Recognition of Wallemia mellicola peptidyl-tRNA hydrolase by a minibinder

The target is peptidyl-tRNA hydrolase from Wallemia mellicola: MSNNRPLIQIILRRDLLDLHSWTFGMLAAQTAHAATAVIQETHSDPLTQEYVSPDNLDKMRKTVLQTPDGESLVRLYQDILPLGKAKLWIEQPENIPTAIAIAPNKSKKIKDLLRHNGCVFF

The starting binder has 70 residues: SELDDPDDPPELRALKREAQRDYLEAVARGEDPDVQAIVRQASPEDRELYNAVGWFLEDFEDRVQEALAQ

A model of the two together, with the target as the first chain:
């Protein structure tokens, strides 16, 4: 019997830290925005229900990755959509993309996409 | 194995083996291992090593979980 539970991948854009003077706290907020939104948007999906089930609330695994910039983040988001559900967070008032949260999944295809499309562990 | 890279430097090879061992020990205890936590312990400061071990362990997890699910 498999003990593999679904996880969320978060993808952040690195240039906010390196080039635009964003703090770690501001990036953490982007992670929280995207993850919260994708969980709510997919609340009827069985994998999301498992991810937030009472027996998983002390785990709720997330893999956090990065792309270089906003353009690469948006392009990655578009490549994810045929494979699964995701949220691209658009931060206001700047109106810029900041984070992707991929709905809870066990998808090898999504993992392979992220690995081969320039995502680096954060 | 297809996950091993013979060109890996000795340090990277050792880190991959340590992460692999830690993963398997957690599975043997009946746990759902936290891949990112295992990788963080192996390579906290070097981003290239961290990334290489990270993707290696993600692929290794796929192999183990496929075997367990059969």
């Amino acid at each position: 019997m498999s003990n593999n539970r679904p996880l969320i991948q978060i993808i952040l854009r690195r240039d906010l830290l390196d080039l635009h003077s964003w703090t770690f706290g501001m990036l953490a907020a982007q992670t929280a925005h995207a993850a919260t939104a994708v969980i709510q948007e997919t609340h009827s999906d069985p994998l999301t229900q498992e991810y937030v089930s009472p027996d998983n609330l002390d785990k709720m695994r997330k893999t956090v990755l990065q792309t270089p910039d906003g353009e690469s983040l948006v392009r990655l988001y578009q490549d994810i959509l045929p494979l699964g559900k995701a949220k691209l967070w658009i931060e206001q008032p700047e109106n810029i993309p900041t984070a992707i949260a991929i709905a809870p999944n066990k998808s090898k295809k999504i993992k392979d996409l992220l690995r081969h499309n320039g995502c680096v562990f954060f | 194995s297809e996950l091993d890279d013979p060109d890996d430097p000795p340090e990277l090879r050792a880190l991959k083996r340590e992460a692999q061992r830690d993963y398997l020990e957690a599975v043997a205890r009946g746990e759902d291992p936290d891949v990112q936590a295992i990788v963080r312990q192996a390579s906290p400061e070097d981003r290239e090593l961290y990334n290489a071990v990270g993707w290696f362990l993600e692929d290794f997890e796929d192999r183990v979980q496929e075997a367990l699910a059969q």

The site combines the target's nonpolar Leu65, Leu114, Val120, Phe121 and Phe122 with a strand whose backbone is available for hydrogen bonding at Lys62 and Val64. It also presents positive charges, including Arg5 and Arg61 in loops and Lys108, Lys111 and Arg115 in a helical stretch. The binder meets it mainly through helix 3, joined by Gln36 from helix 2 and Asp32 from a loop.

Every structure and binding effect described here is a computational prediction, not a measurement. Each round mutates the current lead, the best binder so far, and mutations carry forward only when they produce a new lead.

Round 1. With proline 33 to glycine and glutamate 61 to histidine, predicted binding stays about level. In a binder loop, Gly33 gives up a marginal contact with target Arg61. On helix 3, His61 only brushes target Asn3 and Lys111, where glutamate forms a salt bridge to Lys111. That bridge appears dispensable, and the starting design remains the lead.

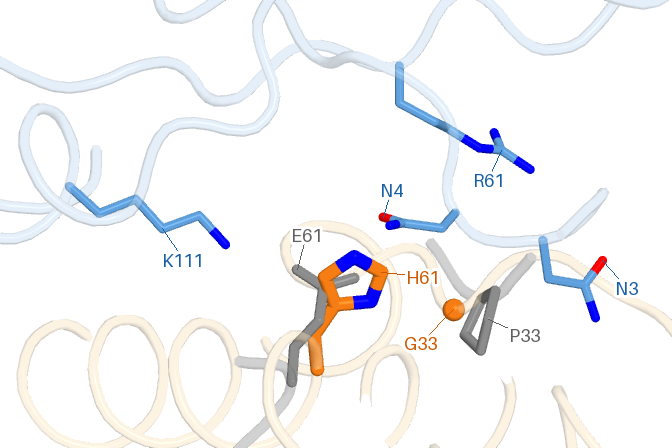
Glutamate 61 to histidine and proline 33 to glycine, with old side chains gray, new ones orange, and target Asn3, Arg61 and Lys111 blue. Dashes in these pictures mark polar contacts in a single prediction; the discussion ignores those that don't recur across predictions.

Round 2. With aspartate 32 to valine and leucine 68 to isoleucine in place, the binder is predicted to roughly match the current lead, which is retained. Valine rests against target Arg5 as aspartate does, and the change near the end of helix 3 removes only faint contacts with target Ser2 and Asn3.

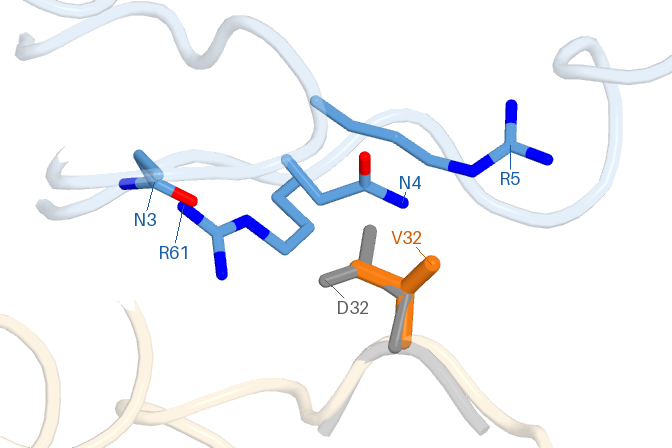
Aspartate 32 to valine, with target Asn3, Arg5 and Arg61.

Round 3. The binder bearing glutamate 2 to serine and glutamate 61 to arginine is predicted to outperform the current lead, and replaces it. Position 2 has no lasting target contact either way. Binder residue 61 leaves target Lys111 to lie against target Arg61 despite their like charges, as flat guanidinium groups can. Binder Asp34 gains a hydrogen bond to the target's Lys62 backbone and Gln36 reaches target Phe121, which may offset the loss of binder Glu58's contacts with target Lys111.

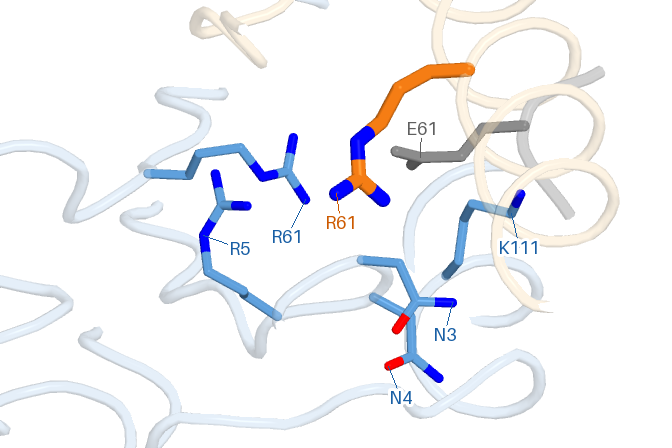
Glutamate 61 to arginine, with target Arg61 and Lys111.

Round 4. With tryptophan 55 to aspartate and arginine 61 to aspartate, predicted binding goes down. On helix 3, the tryptophan spans target Leu65, Lys111, Leu114, Arg115 and Phe121. The new Asp55 and Asp61 pair with target Arg115 and Lys111 respectively, and the binder shifts on the site. Salt bridges seem a poor exchange for the lost packing.

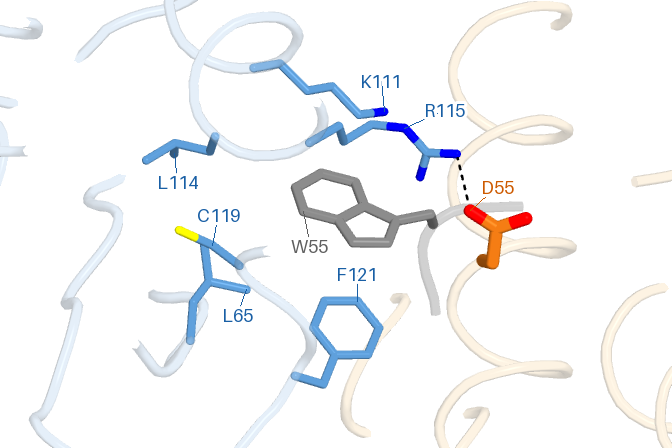
Tryptophan 55 to aspartate, with target Leu65, Leu114, Arg115 and Phe121.

Round 5. With aspartate 7 to asparagine and glutamine 65 to aspartate in place, the binder outperforms the current lead in the prediction, and both mutations are kept. Loop position 7 does not engage the target. On helix 3, Asp65 firms up glutamine's glancing contacts with target Asn3 and Asn4 and adds a salt bridge to target Arg61, a plausible source of the gain.

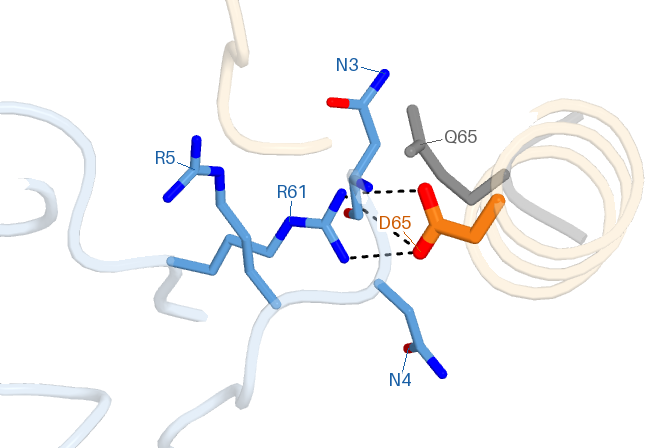
Glutamine 65 to aspartate, with target Asn3, Asn4 and Arg61.

Round 6. The binder bearing arginine 47 to leucine and aspartate 59 to glutamate, both on helix 3, is expected to underperform the current lead. Leu47 meets target Val120, where arginine has no stable partner. Glu59, however, pairs only with target Arg115, whereas aspartate also holds Lys111. The shorter acid may fit better between these charges.

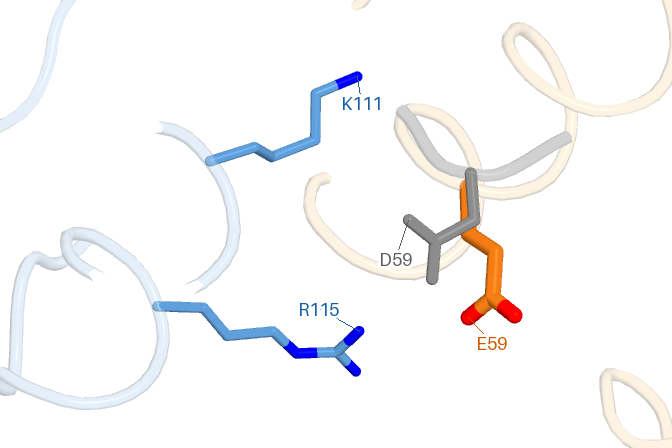
Aspartate 59 to glutamate, with target Lys111 and Arg115.

Round 7. With arginine 47 to glutamate and aspartate 65 to tyrosine, computed binding falls sharply. Glu47 gains a salt bridge to target Arg14 and a hydrogen bond to target Gln66. Tyr65 stays against target Asn3 and Asn4, but offers target Arg61 a hydrogen bond in place of a salt bridge. Losing that charge pair may matter, though the contacts do not explain so large a fall.

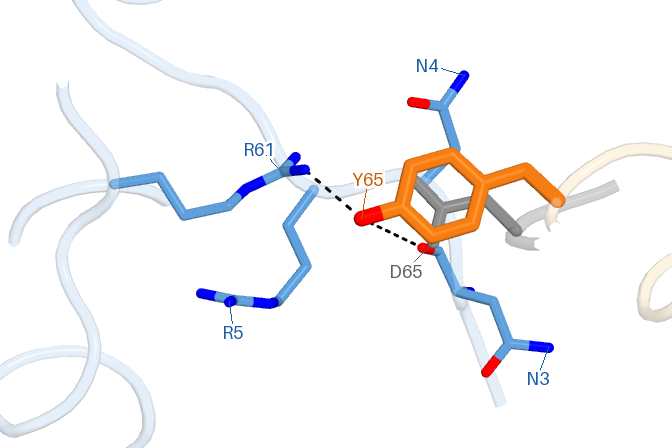
Aspartate 65 to tyrosine, with target Asn3, Asn4 and Arg61.

Round 8. With glutamate 58 to aspartate and aspartate 65 to threonine in place, the binder is predicted to underperform the current lead. On helix 3, Asp58 pairs with target Lys111 but loses glutamate's hydrogen bond to target Thr63, while the neighbouring binder Asp59 loses its salt bridges. Thr65, like tyrosine, hydrogen-bonds to target Arg61, again suggesting that a neutral group cannot stand in for the charge.

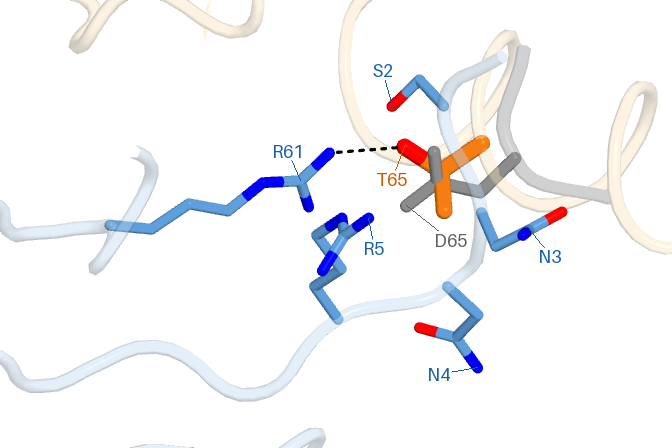
Aspartate 65 to threonine, with target Asn3, Asn4 and Arg61.

Round 9. The binder bearing aspartate 34 to glutamine and glutamine 36 to glutamate falls short of the current lead in modelled binding. Loop residue 34 keeps its bond to the target backbone at Lys62 and adds Met60. Glu36, however, loses glutamine's hydrogen bonds to the backbone of target Val64 and Phe122, along with its packing. A likely reason is that a carboxylate cannot donate hydrogen bonds as an amide does.

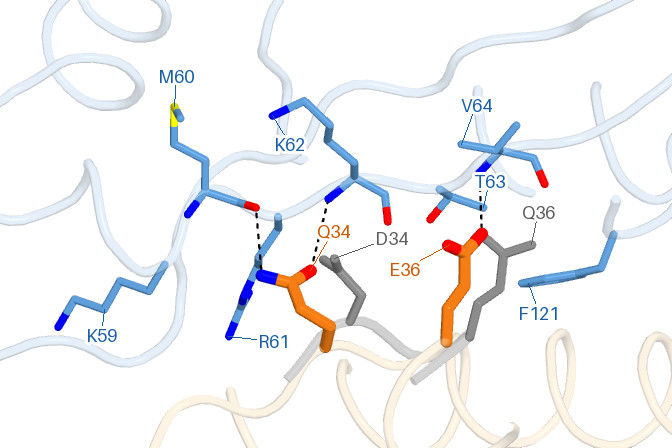
Glutamine 36 to glutamate and aspartate 34 to glutamine, with target Met60, Lys62, Val64 and Phe121.

Round 10. With valine 39 to alanine and glutamate 58 to methionine, predicted binding goes up, giving a new lead. Neither residue at position 39, on helix 2, keeps contact with the target. Met58 trades hydrogen bonds with target Thr63 and Lys111 for packing against Lys111 and Phe121. A flexible nonpolar chain may suit the aromatic ring and the lysine's hydrocarbon stem.

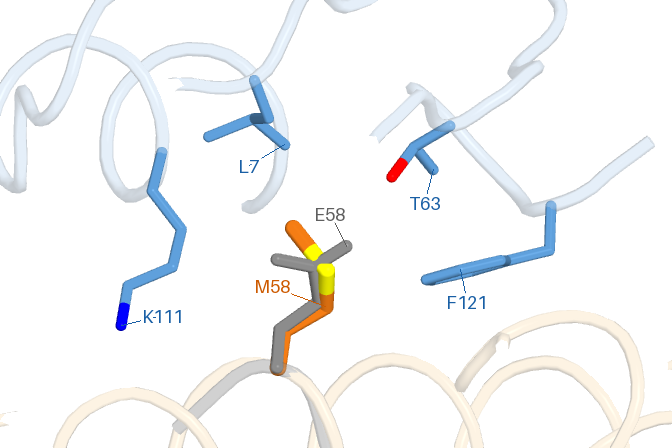
Glutamate 58 to methionine, with target Thr63, Lys111 and Phe121.

Round 11. With arginine 47 to lysine and tryptophan 55 to phenylalanine in place, the binder is expected to underperform the current lead. Lys47 avoids arginine's close approach to the like-charged target Arg14. Phe55 retains target Leu114, Arg115 and Phe121 but no longer reaches Leu65 or Lys111, so the smaller ring probably covers too little of the patch.

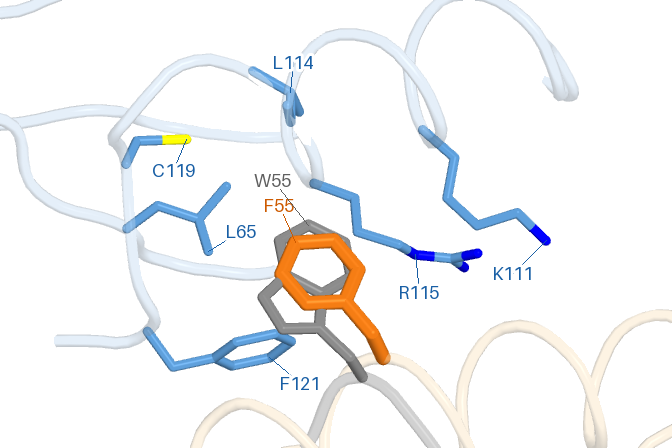
Tryptophan 55 to phenylalanine, with target Leu65, Lys111, Leu114 and Phe121.

Round 12. The binder bearing glutamine 36 to tyrosine and arginine 61 to aspartate is predicted to fall far behind the current lead. No reliable bound arrangement emerges, so new contacts cannot be assigned. The mutations remove both the amide that bonds to target Val64 and the arginine lying against target Arg61, and either loss could contribute.

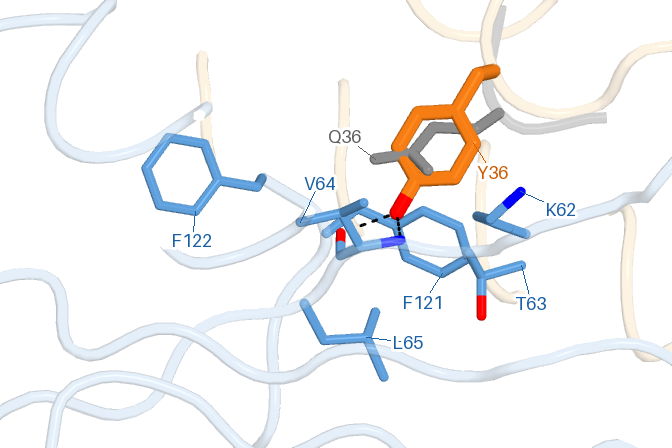
Glutamine 36 to tyrosine, with target Val64, Phe121 and Phe122.

Round 13. With serine 2 to threonine and methionine 58 to phenylalanine, modelled binding drops steeply. Position 2 loses only a slight touch on target Arg115. Phe58 keeps methionine's partners and adds target Leu7 and Thr63, but binder Gln36 no longer packs against target Val64. The rigid ring may disturb the surrounding fit despite touching more of the target.

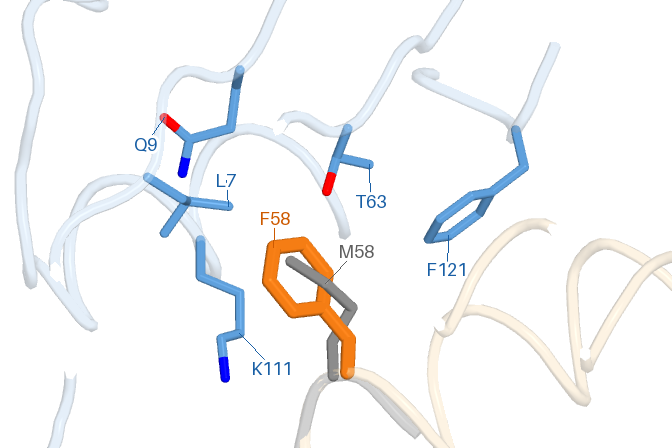
Methionine 58 to phenylalanine, with target Leu7, Thr63, Lys111 and Phe121.

Round 14. With glutamine 36 to isoleucine and arginine 61 to lysine in place, the binder underperforms the current lead in the prediction. Ile36 still meets target Phe121, but its side chain cannot hydrogen-bond to Val64. Lys61 turns from target Arg61 to the target's Asn3 backbone, and binder Asp65 loses its salt bridge. Both polar losses may count.

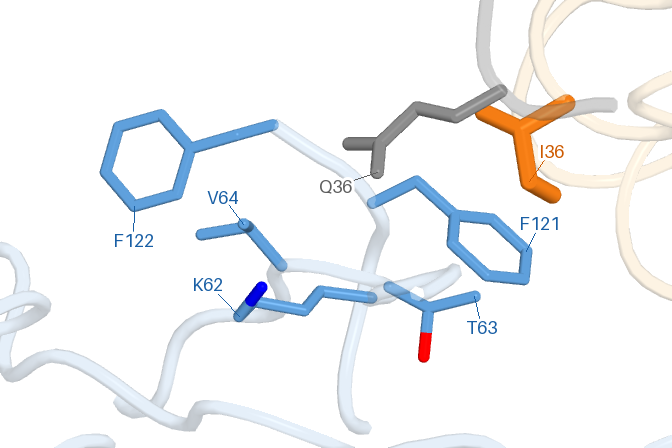
Glutamine 36 to isoleucine, with target Val64 and Phe121.

Round 15. The binder bearing tryptophan 55 to leucine and leucine 68 to asparagine is computed to perform far worse than the current lead, and cannot be placed on the target with confidence. Since Leu68 rests only on target Asn3, removing the broad tryptophan ring is the likelier cause.

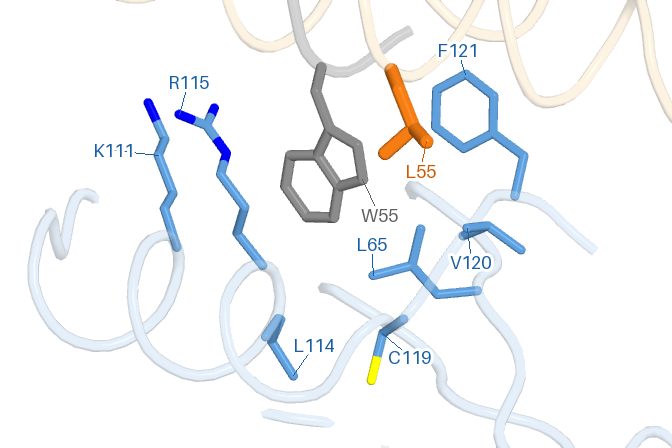
Tryptophan 55 to leucine, with target Leu65, Leu114, Arg115 and Phe121.

Round 16. With serine 43 to alanine and phenylalanine 60 to leucine, predicted binding rises, and this design becomes the lead. Neither loop position 43 nor helix 3 position 60 holds a target contact before or after. The contacts do not explain the gain, which might arise within the binder's own fold.

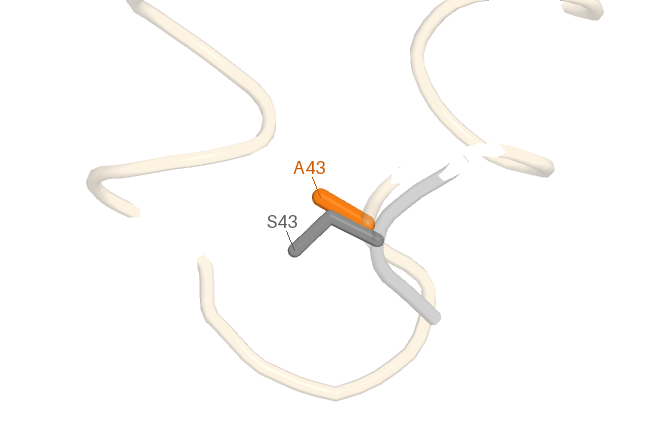
Serine 43 to alanine, with no target residue near enough to show.

Round 17. With tyrosine 50 to isoleucine and glycine 54 to tryptophan in place on helix 3, the binder is predicted to trail the current lead by a wide margin. Ile50 keeps target Phe121 but loses tyrosine's packing and backbone hydrogen bond at target Phe122. Where glycine only grazes target Phe121, Trp54 covers Thr63, Leu65 and Phe121. It apparently competes with binder Trp55, which loses target Leu65 and Phe121, and binder Gln36 also loses its bond to target Val64.

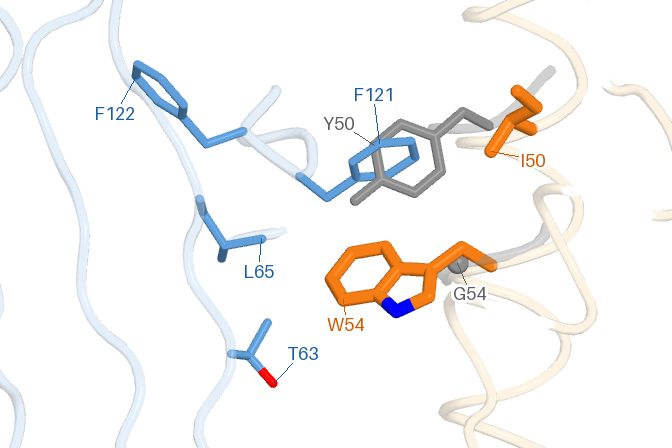
Tyrosine 50 to isoleucine and glycine 54 to tryptophan, with target Thr63, Leu65, Phe121 and Phe122.

Round 18. The binder bearing aspartate 59 to asparagine and arginine 61 to phenylalanine is expected to underperform the current lead severely. Neutral Asn59 forfeits the salt bridges to target Lys111 and Arg115, and Phe61 moves from target Arg61 to Asn3. Binder Asp32 and Asp65 also lose bridges to target Arg5 and Arg61 respectively, so weakened charge pairing is a plausible cause.

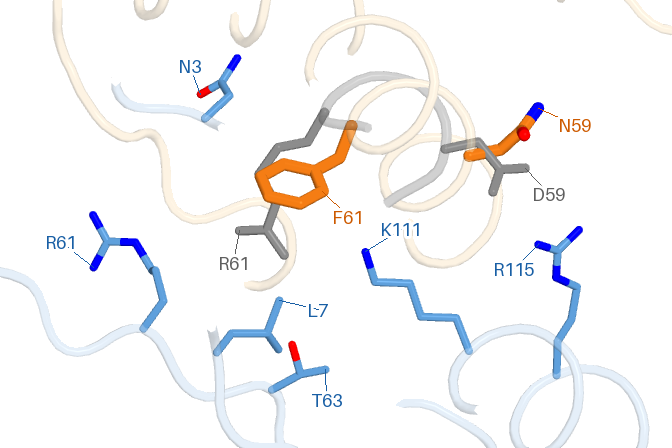
Arginine 61 to phenylalanine and aspartate 59 to asparagine, with target Asn3, Arg61, Lys111 and Arg115.

The best design is the lead from round 16, carrying Ser2, Asn7, Ala39, Ala43, Met58, Leu60, Arg61 and Asp65. Its interface is modelled with confidence, and it is predicted to bind far better than the starting design: SSLDDPNDPPELRALKREAQRDYLEAVARGEDPDVQAIARQAAPEDRELYNAVGWFLMDLRDRVDEALAQ

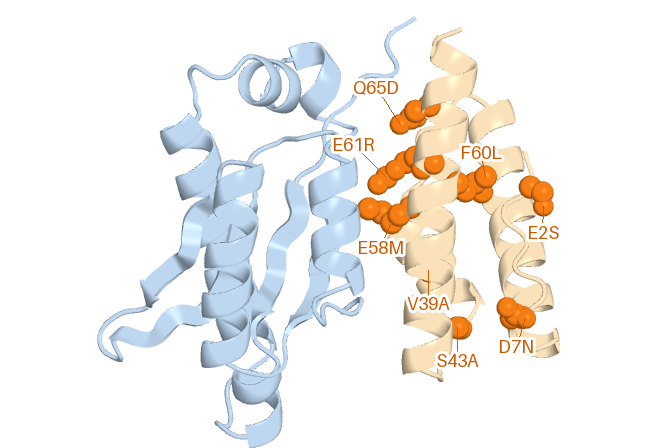
The final complex, with the target pale blue, the binder pale orange and side chains that differ from the start as orange spheres.

Because the mutations come in pairs, preferences at single positions are inferences. The predictions favor a binder with a broad Trp55 across target Leu65, Leu114 and Phe121, and with Tyr50 against target Phe121 and Phe122. They favor an amide at Gln36 to bond with the target backbone, a role the unmutated binder Asn51 shares. Around this core they favor short acids, with Asp59 facing target Lys111 and Arg115 and Asp65 facing target Arg61, together with arginine at binder position 61 and a flexible methionine at 58. They disfavor shrinking residue 55, replacing the amide at 36, neutralizing 59 or 65, and adding bulky rings at 54 or 58, where new contacts appear to come at the expense of existing ones.